User: The target is a bacterial HPt domain-containing protein: MTQSGYTVTVAKDLADLIPSFMSNRRKELETLRTALAASDFEELRRLGHRMKGAGSSYGFDLVSTIGKTIEDAAKASDAATIGSNLDTYEDYLAKVEIVYE

The starting binder is a nanobody: QWQLVESGGGLVQAGGSLRLSCTASGFISSLKGIGWYRQTAGNEREWVAFIYSKGGTLYADSVKGRFTISRDNAKNTVYLQMNSLKPEDTAVYYCAASLSDPAPDDDDEFDYWGQGTPVTVSS

Predicted complex (target, then binder):
Amino acid sequence: MTQSGYTVTVAKDLADLIPSFMSNRRKELETLRTALAASDFEELRRLGHRMKGAGSSYGFDLVSTIGKTIEDAAKASDAATIGSNLDTYEDYLAKVEIVYE
Amino acid sequence: QWQLVESGGGLVQAGGSLRLSCTASGFISSLKGIGWYRQTAGNEREWVAFIYSKGGTLYADSVKGRFTISRDNAKNTVYLQMNSLKPEDTAVYYCAASLSDPAPDDDDEFDYWGQGTPVTVSS
């Protein structure tokens, strides 16, 4: 059973863009983990901000929520919150189900 | 290689409308995606709207319900209809295009950019 935040509805005429969008999300996750390992909180803030916008543009609400949380945590240098949210993001990307209408 | 030329910018009072045009030198149907970005001085470019070759459209939250992107393949032109304009819409507007399936949230995935057309919305 997919959790409600793990199902996203996308217009059929945008379907071909979804592999690129998802690939960019997985690259983004790697970049975020590298930035966290380097304690680069300004980079984490910037990436969180972009992640928030990317999620909202396609209707991936959880991506937007995680992006906002990472942005705010980066401003506070809160590495633990960022780390737990990257774990959630990884799980989400592995499980998200996309429905085309 | 592609050239994109924006037009239609100008000065308009708040609440007004403008239509921007982006005309391509080659067949617009060969482009995978065309988007509009905007930039104010000292800030990063902000994505505004995107139209996919198959017709799907996406909008930044700040412009949803006010801006409409459309295309006319016969004229090799993409339009951005901007209604209910606000002073915060003041910017230089850029058209961008990609030959591959871009992620519209990532301006590095766009291969070609126009010169920009300034839009000023007075209060």

Where do they meet?

Advisor: On a helical surface of the target, where Leu14, Leu17 and Tyr58 offer hydrophobic contacts among polar residues such as Asp16, Ser20, Asn24 and Arg50. The binder mainly uses CDR2 and CDR3. Numbering is sequential along each chain. All structures and binding effects here are computed rather than measured.

User: In the binder's CDR3, Pro104 rests against target Tyr58. Is P104V bad news for binding?

Advisor: No, it is predicted to be good news, so this candidate becomes the template for further changes. Val104 keeps that contact, and binder Ala103 and Asp105 reach target Asn24, although the salt bridge from binder Asp106 to target Arg50 goes. Removing proline may let the loop settle differently.

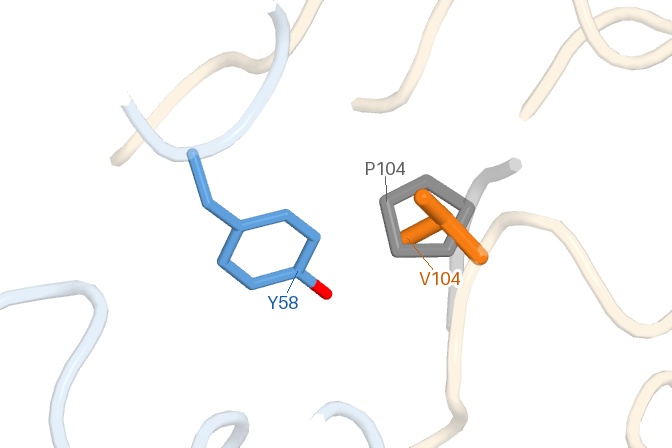
P104V beside target Tyr58, with the old side chain gray, the new one orange and target residues blue. Here and below, any dashes link polar atoms that lie close in one sampled model; the text goes by what most predictions agree on, which may be fewer bonds.

User: Binder Tyr52, in CDR2, touches target Asp16 and Leu17, while Val104 meets target Tyr58. Good or bad for binding: Y52H/V104Y?

Advisor: Very bad, by prediction. The candidate cannot be placed reliably on the target, so there are no contacts to explain the loss.

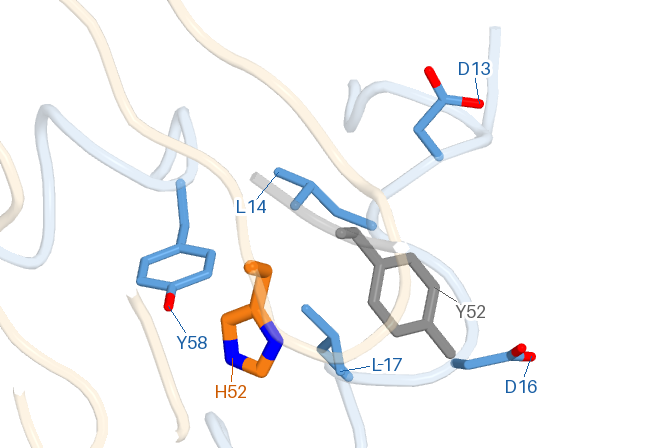
Y52H with target Asp13, Leu14, Asp16, Leu17 and Tyr58.

User: In CDR2, Lys54 forms a salt bridge with target Asp16, and Gly55 grazes target Asp13. How does K54T/G55K compare with the template in affinity?

Advisor: It is predicted to fall far short. Its placement is uncertain, but a lysine moved along the loop may be unable to replace the original charge pairing.

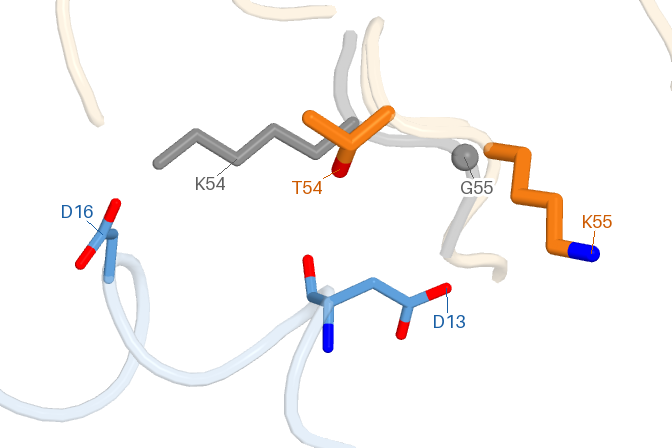
K54T/G55K laid onto the template's pose, beside target Asp13 and Asp16.

User: Binder Tyr52 lies against target Asp16 and Leu17. Asp101, in CDR3, also touches that leucine and has a backbone hydrogen bond to target Ser20. Is Y52T/D101Y bad news?

Advisor: No, predicted binding improves greatly, and this becomes the template. Thr52 retains target Leu17, while Tyr101 keeps the aspartate's contacts and adds packing and a hydrogen bond with target Asp16. The smaller residue at 52 may make room for the ring arriving from CDR3, though neither change is tested alone.

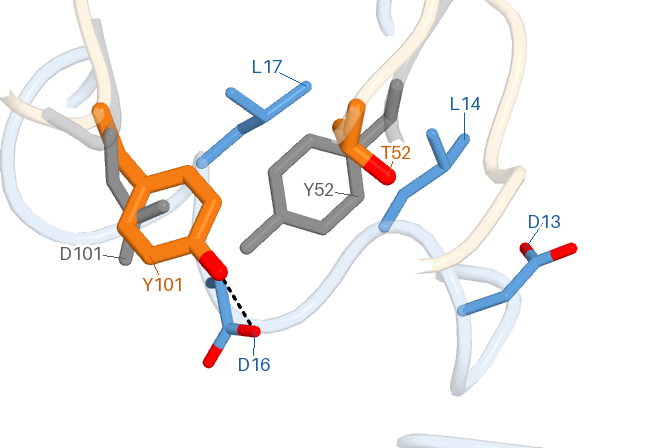
Y52T/D101Y with target Asp13, Leu14, Asp16 and Leu17.

User: Leu58, in CDR2, nestles against target Leu14, Leu17 and Tyr58. Good or bad for binding: L58Y?

Advisor: Very bad in the prediction, with no dependable binding arrangement. Tyrosine is probably too bulky or too polar for this hydrophobic spot.

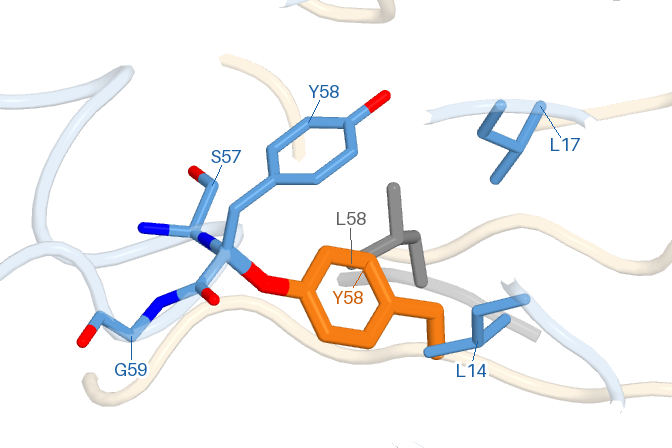
Binder L58Y among target Leu14, Leu17, Ser57 and Tyr58.

User: Binder Gly56 skims target Asp13 and Leu14, and binder Ala103 touches target Asn24. How does G56A/A103S compare with the template?

Advisor: It outperforms the template in predicted affinity and replaces it. Ala56 now rests on target Asp13, and Ser103 stays against target Asn24. The added methyl may improve the fit, and serine may suit its polar neighbour, but their contributions cannot be separated.

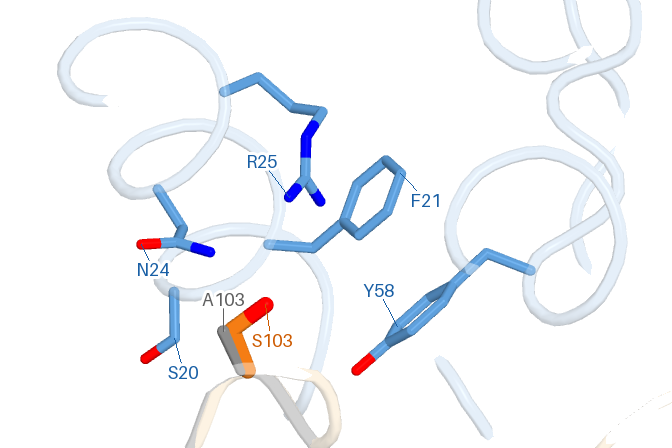
A103S with target Ser20, Phe21, Asn24, Arg25 and Tyr58.

User: Binder Leu58 now contacts target Leu14 and Tyr58, while Asp108 in CDR3 has no lasting partner. Is L58I/D108E bad news?

Advisor: No, it is predicted to be neither good nor bad, so the template stays. Ile58 meets target Ser57 and Tyr58, and Glu108 remains unengaged. Both changes preserve side-chain character, which may explain the tolerance.

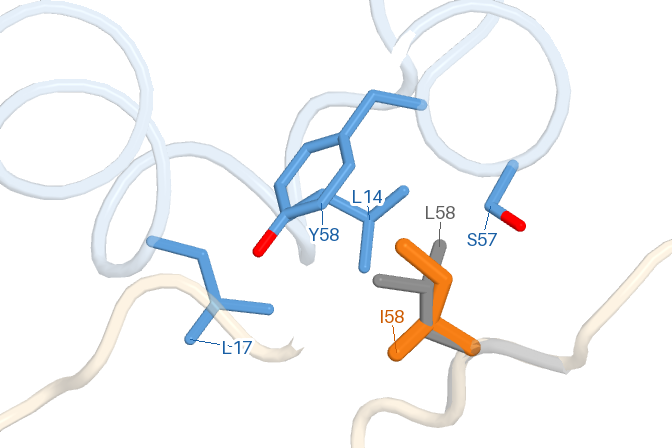
Binder L58I with target Leu14, Leu17, Ser57 and Tyr58.

User: Binder Thr52 sits against target Leu17, and Ala56 against target Asp13. Good or bad for binding: T52Y/A56N?

Advisor: The computed effect is very bad, and no trustworthy pose emerges. The restored tyrosine might compete for space with binder Tyr101, though the asparagine could also be responsible.

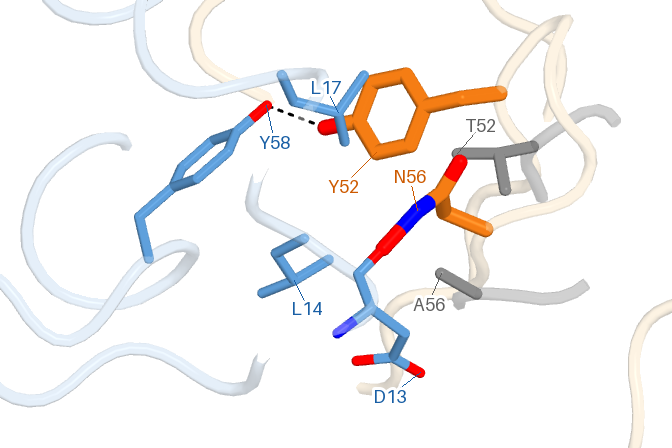
T52Y/A56N with target Asp13, Leu14, Leu17 and Tyr58.

User: Binder Tyr101 engages target Asp16, Leu17 and Ser20. Asp105, in CDR3, hydrogen-bonds to target Asn24, forms a salt bridge with target Arg25 and touches target Ala54, near the target's like-charged Glu28. How does Y101L/D105Q compare with the template?

Advisor: It falls far short in predicted affinity, and its position is unresolved. Losing the tyrosine's hydroxyl and ring together with the aspartate's charge plausibly loosens the hold of CDR3.

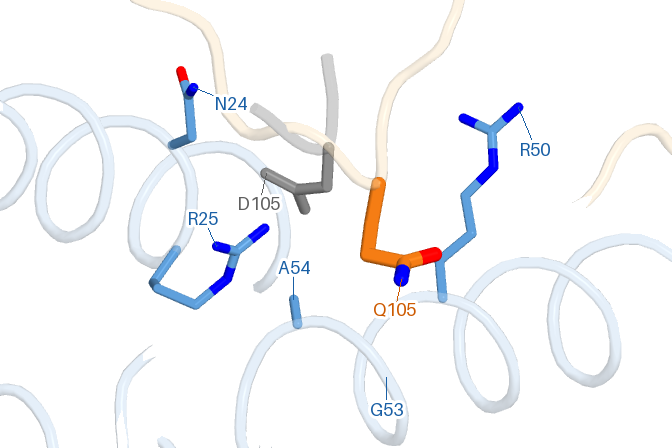
D105Q with target Asn24, Arg25, Arg50, Gly53 and Ala54.

User: Is L58I alone bad news, given that binder Leu58 touches target Leu14 and Tyr58?

Advisor: No, modelled binding is about the same, and the template keeps leucine. Isoleucine again trades target Leu14 for Ser57 while holding target Tyr58, suggesting that an aliphatic side chain of this size is enough.

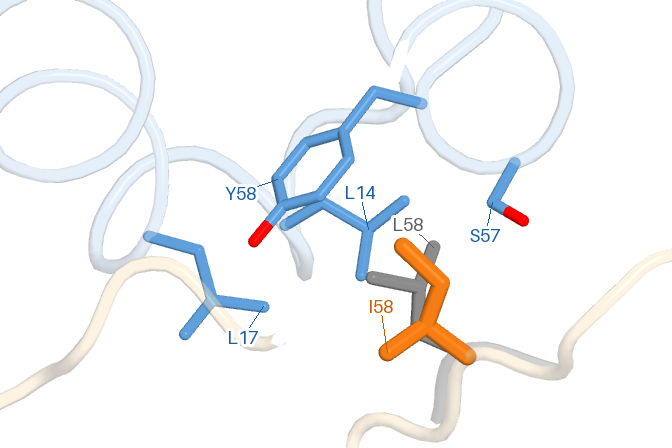
Binder L58I alone, beside target Leu14, Leu17, Ser57 and Tyr58.

User: Asp106, in CDR3, only brushes target Asn24 and Lys27. Good or bad for binding: D106G?

Advisor: Bad, according to the prediction. Gly106 retains just a faint contact with target Asn24. The change may remove a loose attraction to the target's lysine or make the loop too flexible.

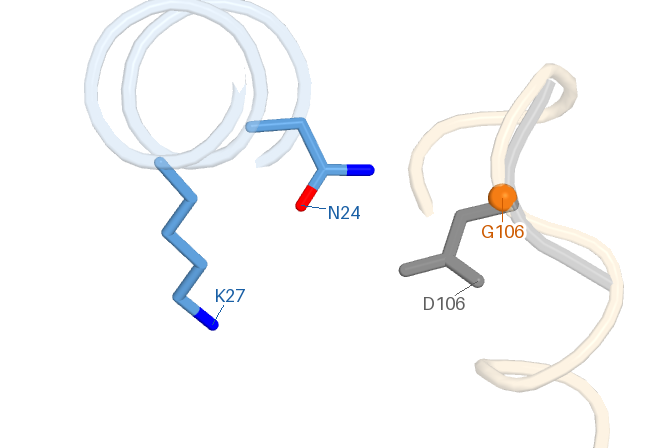
D106G beside target Asn24 and Lys27.

User: Binder Thr52 touches target Leu17, and binder Asp105 bonds with target Asn24 and Arg25. How does T52I/D105H compare with the template?

Advisor: Its predicted affinity is far lower. Ile52 still meets target Leu17, but His105 lies against target Gly53 and Ala54, with a backbone hydrogen bond to target Arg50. The aspartate's bonds disappear, as does a salt bridge from binder framework Glu44 to that arginine. Those losses may outweigh the new contacts, although Ile52 could contribute.

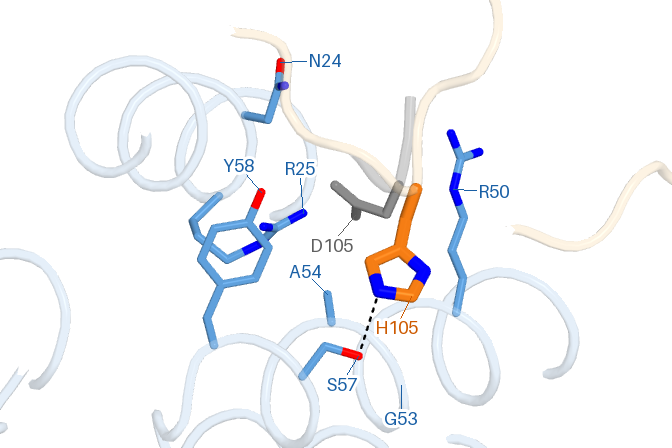
D105H with target Asn24, Arg25, Arg50, Gly53 and Ala54.

User: Thr57, in CDR2, hardly reaches target Leu14, whereas binder Asp105 holds target Asn24 and Arg25. Is T57W/D105Y bad news?

Advisor: Yes, very bad news for predicted binding. Trp57 remains marginal. Tyr105 spreads over target Arg50, Gly53 and Ala54 and hydrogen-bonds to target Ser57, but the salt bridges from binder Asp105 and Glu44 are gone. Extra contact apparently need not compensate for lost pairings, though the tryptophan may carry its own cost.

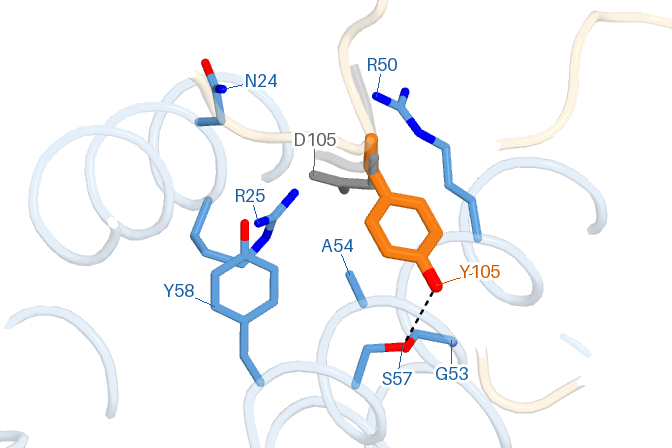
D105Y with target Asn24, Arg25, Arg50, Gly53, Ala54 and Ser57.

User: Binder Ser103 touches target Asn24, next to where binder Asp105 pairs with target Arg25. Good or bad for binding: S103Y/D105Q?

Advisor: Neither, as modelled, and the template stays. Tyr103 contacts target Ser20, Phe21, Asn24 and Tyr58 and hydrogen-bonds to target Arg25. Gln105 touches target Ala54 and makes a backbone hydrogen bond to target Arg50. The tyrosine may offset the missing aspartate by taking over its partners.

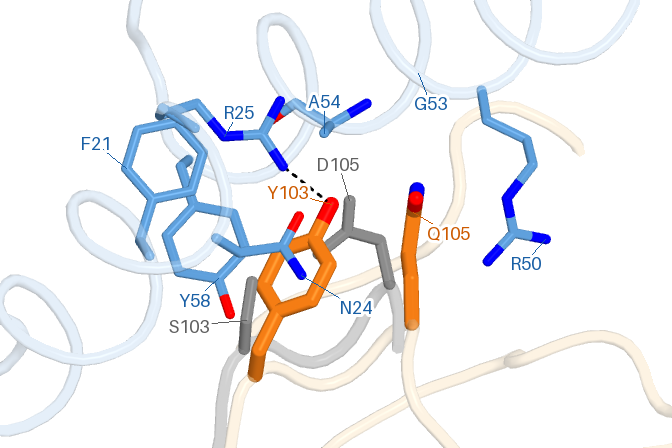
S103Y/D105Q with target Phe21, Asn24, Arg25, Arg50, Ala54 and Tyr58.

User: Binder Val104 has both packing and a backbone hydrogen bond with target Tyr58, while Phe110 in CDR3 makes no persistent contact. How does V104P/F110Y compare with the template?

Advisor: It falls far short in computed affinity. Pro104 still touches target Tyr58 but loses the hydrogen bond, and binder Asp105 loses its bond to target Asn24. Tyr110 remains unengaged. Proline, rigid and lacking a backbone NH, is the likelier cause, though it is not isolated here.

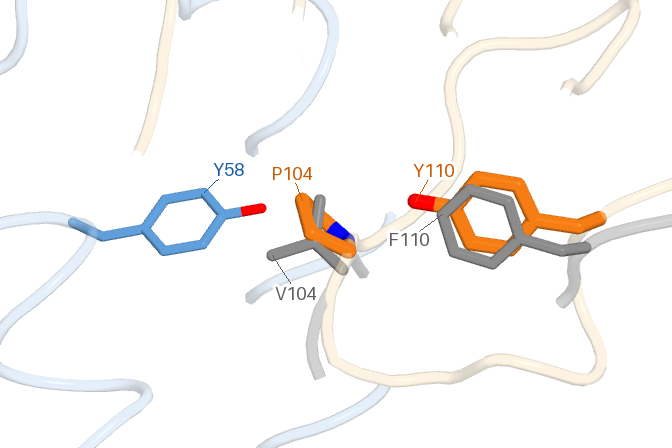
V104P/F110Y with target Tyr58.

User: Pro102, in CDR3, lightly contacts target Leu17, Ser20 and Tyr58, and binder Asp105 bonds to target Asn24 and Arg25. Is P102I/D105W bad news?

Advisor: Yes, predicted binding is far worse. With no credible pose, I can only infer that altering the loop's shape while replacing a charge with a large ring disrupts the fit.

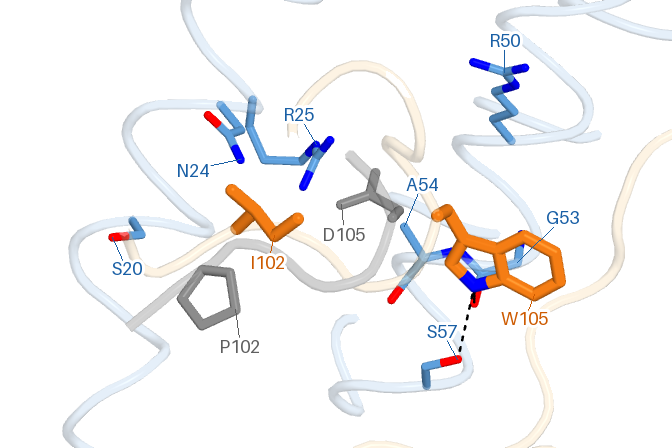
P102I/D105W with target Ser20, Asn24, Arg25, Arg50 and Ala54.

User: Binder Pro102 has only those glancing contacts. Good or bad for binding: P102A alone?

Advisor: Very bad, the prediction says. Ala102 still grazes target Ser20 and Tyr58, but target Asn24 now hydrogen-bonds to binder Ser103 and Glu109 instead of Asp105. This proline probably matters by shaping the loop and positioning its neighbours.

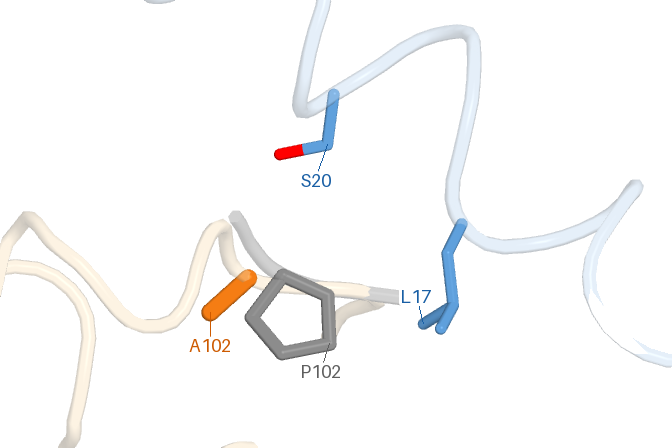
P102A beside target Leu17 and Ser20.

User: Binder Leu58 lies against target Leu14 and Tyr58, and binder Asp105 pairs with target Asn24 and Arg25. How does L58W/D105N compare with the template?

Advisor: Its modelled affinity is far lower, and it finds no reliable placement. Tryptophan may crowd the hydrophobic patch, while neutral asparagine cannot keep the salt bridge. Either could be responsible.

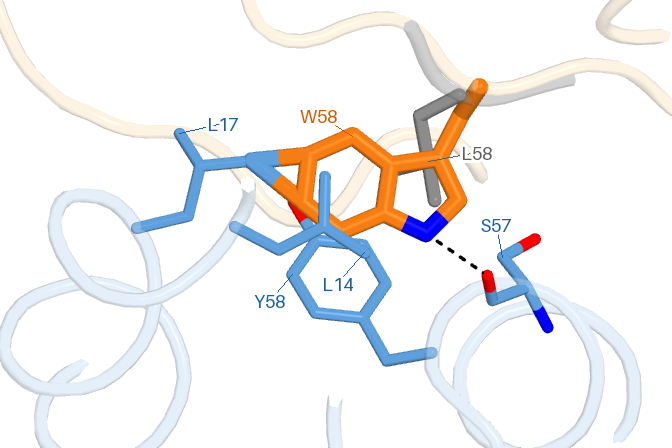
Binder L58W with target Leu14, Leu17, Ser57 and Tyr58.

User: Binder Pro102 skirts target Leu17, Ser20 and Tyr58, as binder Asp106 does target Asn24 and Lys27. Is P102N/D106N bad news?

Advisor: Yes, it is expected to bind far more weakly. Both asparagines stay peripheral. Despite new hydrogen bonds elsewhere, binder Glu44, Tyr101 and Asp105 lose their bonds to target Arg50, Ser20 and Asn24, respectively. That again suggests a rearranged loop, perhaps compounded by the lost charge.

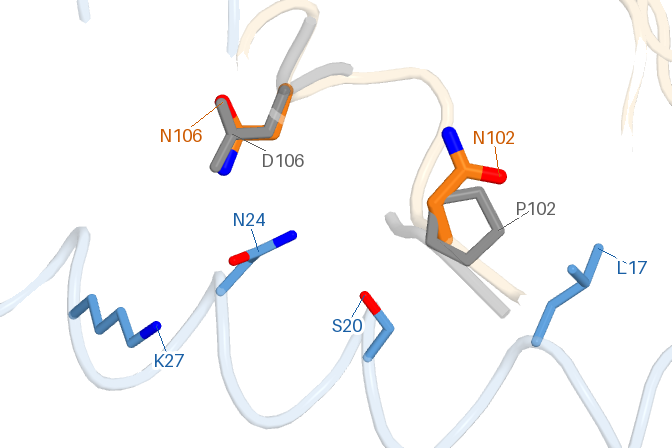
P102N/D106N with target Leu17, Ser20, Asn24 and Lys27.

User: Which design is best overall?

Advisor: The template carrying Y52T/G56A/D101Y/A103S/P104V. It is predicted to bind far better than the start, with a confidently modelled interface. Its sequence is: QWQLVESGGGLVQAGGSLRLSCTASGFISSLKGIGWYRQTAGNEREWVAFITSKGATLYADSVKGRFTISRDNAKNTVYLQMNSLKPEDTAVYYCAASLSYPSVDDDDEFDYWGQGTPVTVSS

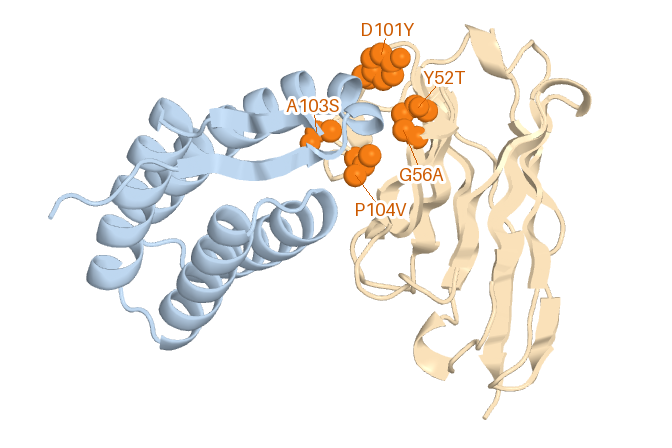
The final complex, with the target pale blue, the binder pale orange and side chains that differ from the start as orange spheres.

User: What does this target want from a binder?

Advisor: The predictions favor covering target Leu14, Leu17 and Tyr58 with binder Phe50, a compact Thr52, leucine or isoleucine at 58, and Val104, whose backbone also makes a hydrogen bond. Around that patch, they favor polar partners: binder Tyr101 and Lys54 for target Asp16, binder Asp105 for target Asn24 and Arg25, and binder Glu44 for target Arg50. Small Ala56 and Ser103 suit the binder as a pair, and its Pro102 and Asp106 are worth keeping despite their light contacts.

They disfavor large rings at binder position 58 and proline at 104. Candidates replacing binder Asp105, always alongside another change, fare far worse except when binder Tyr103 takes over its partners.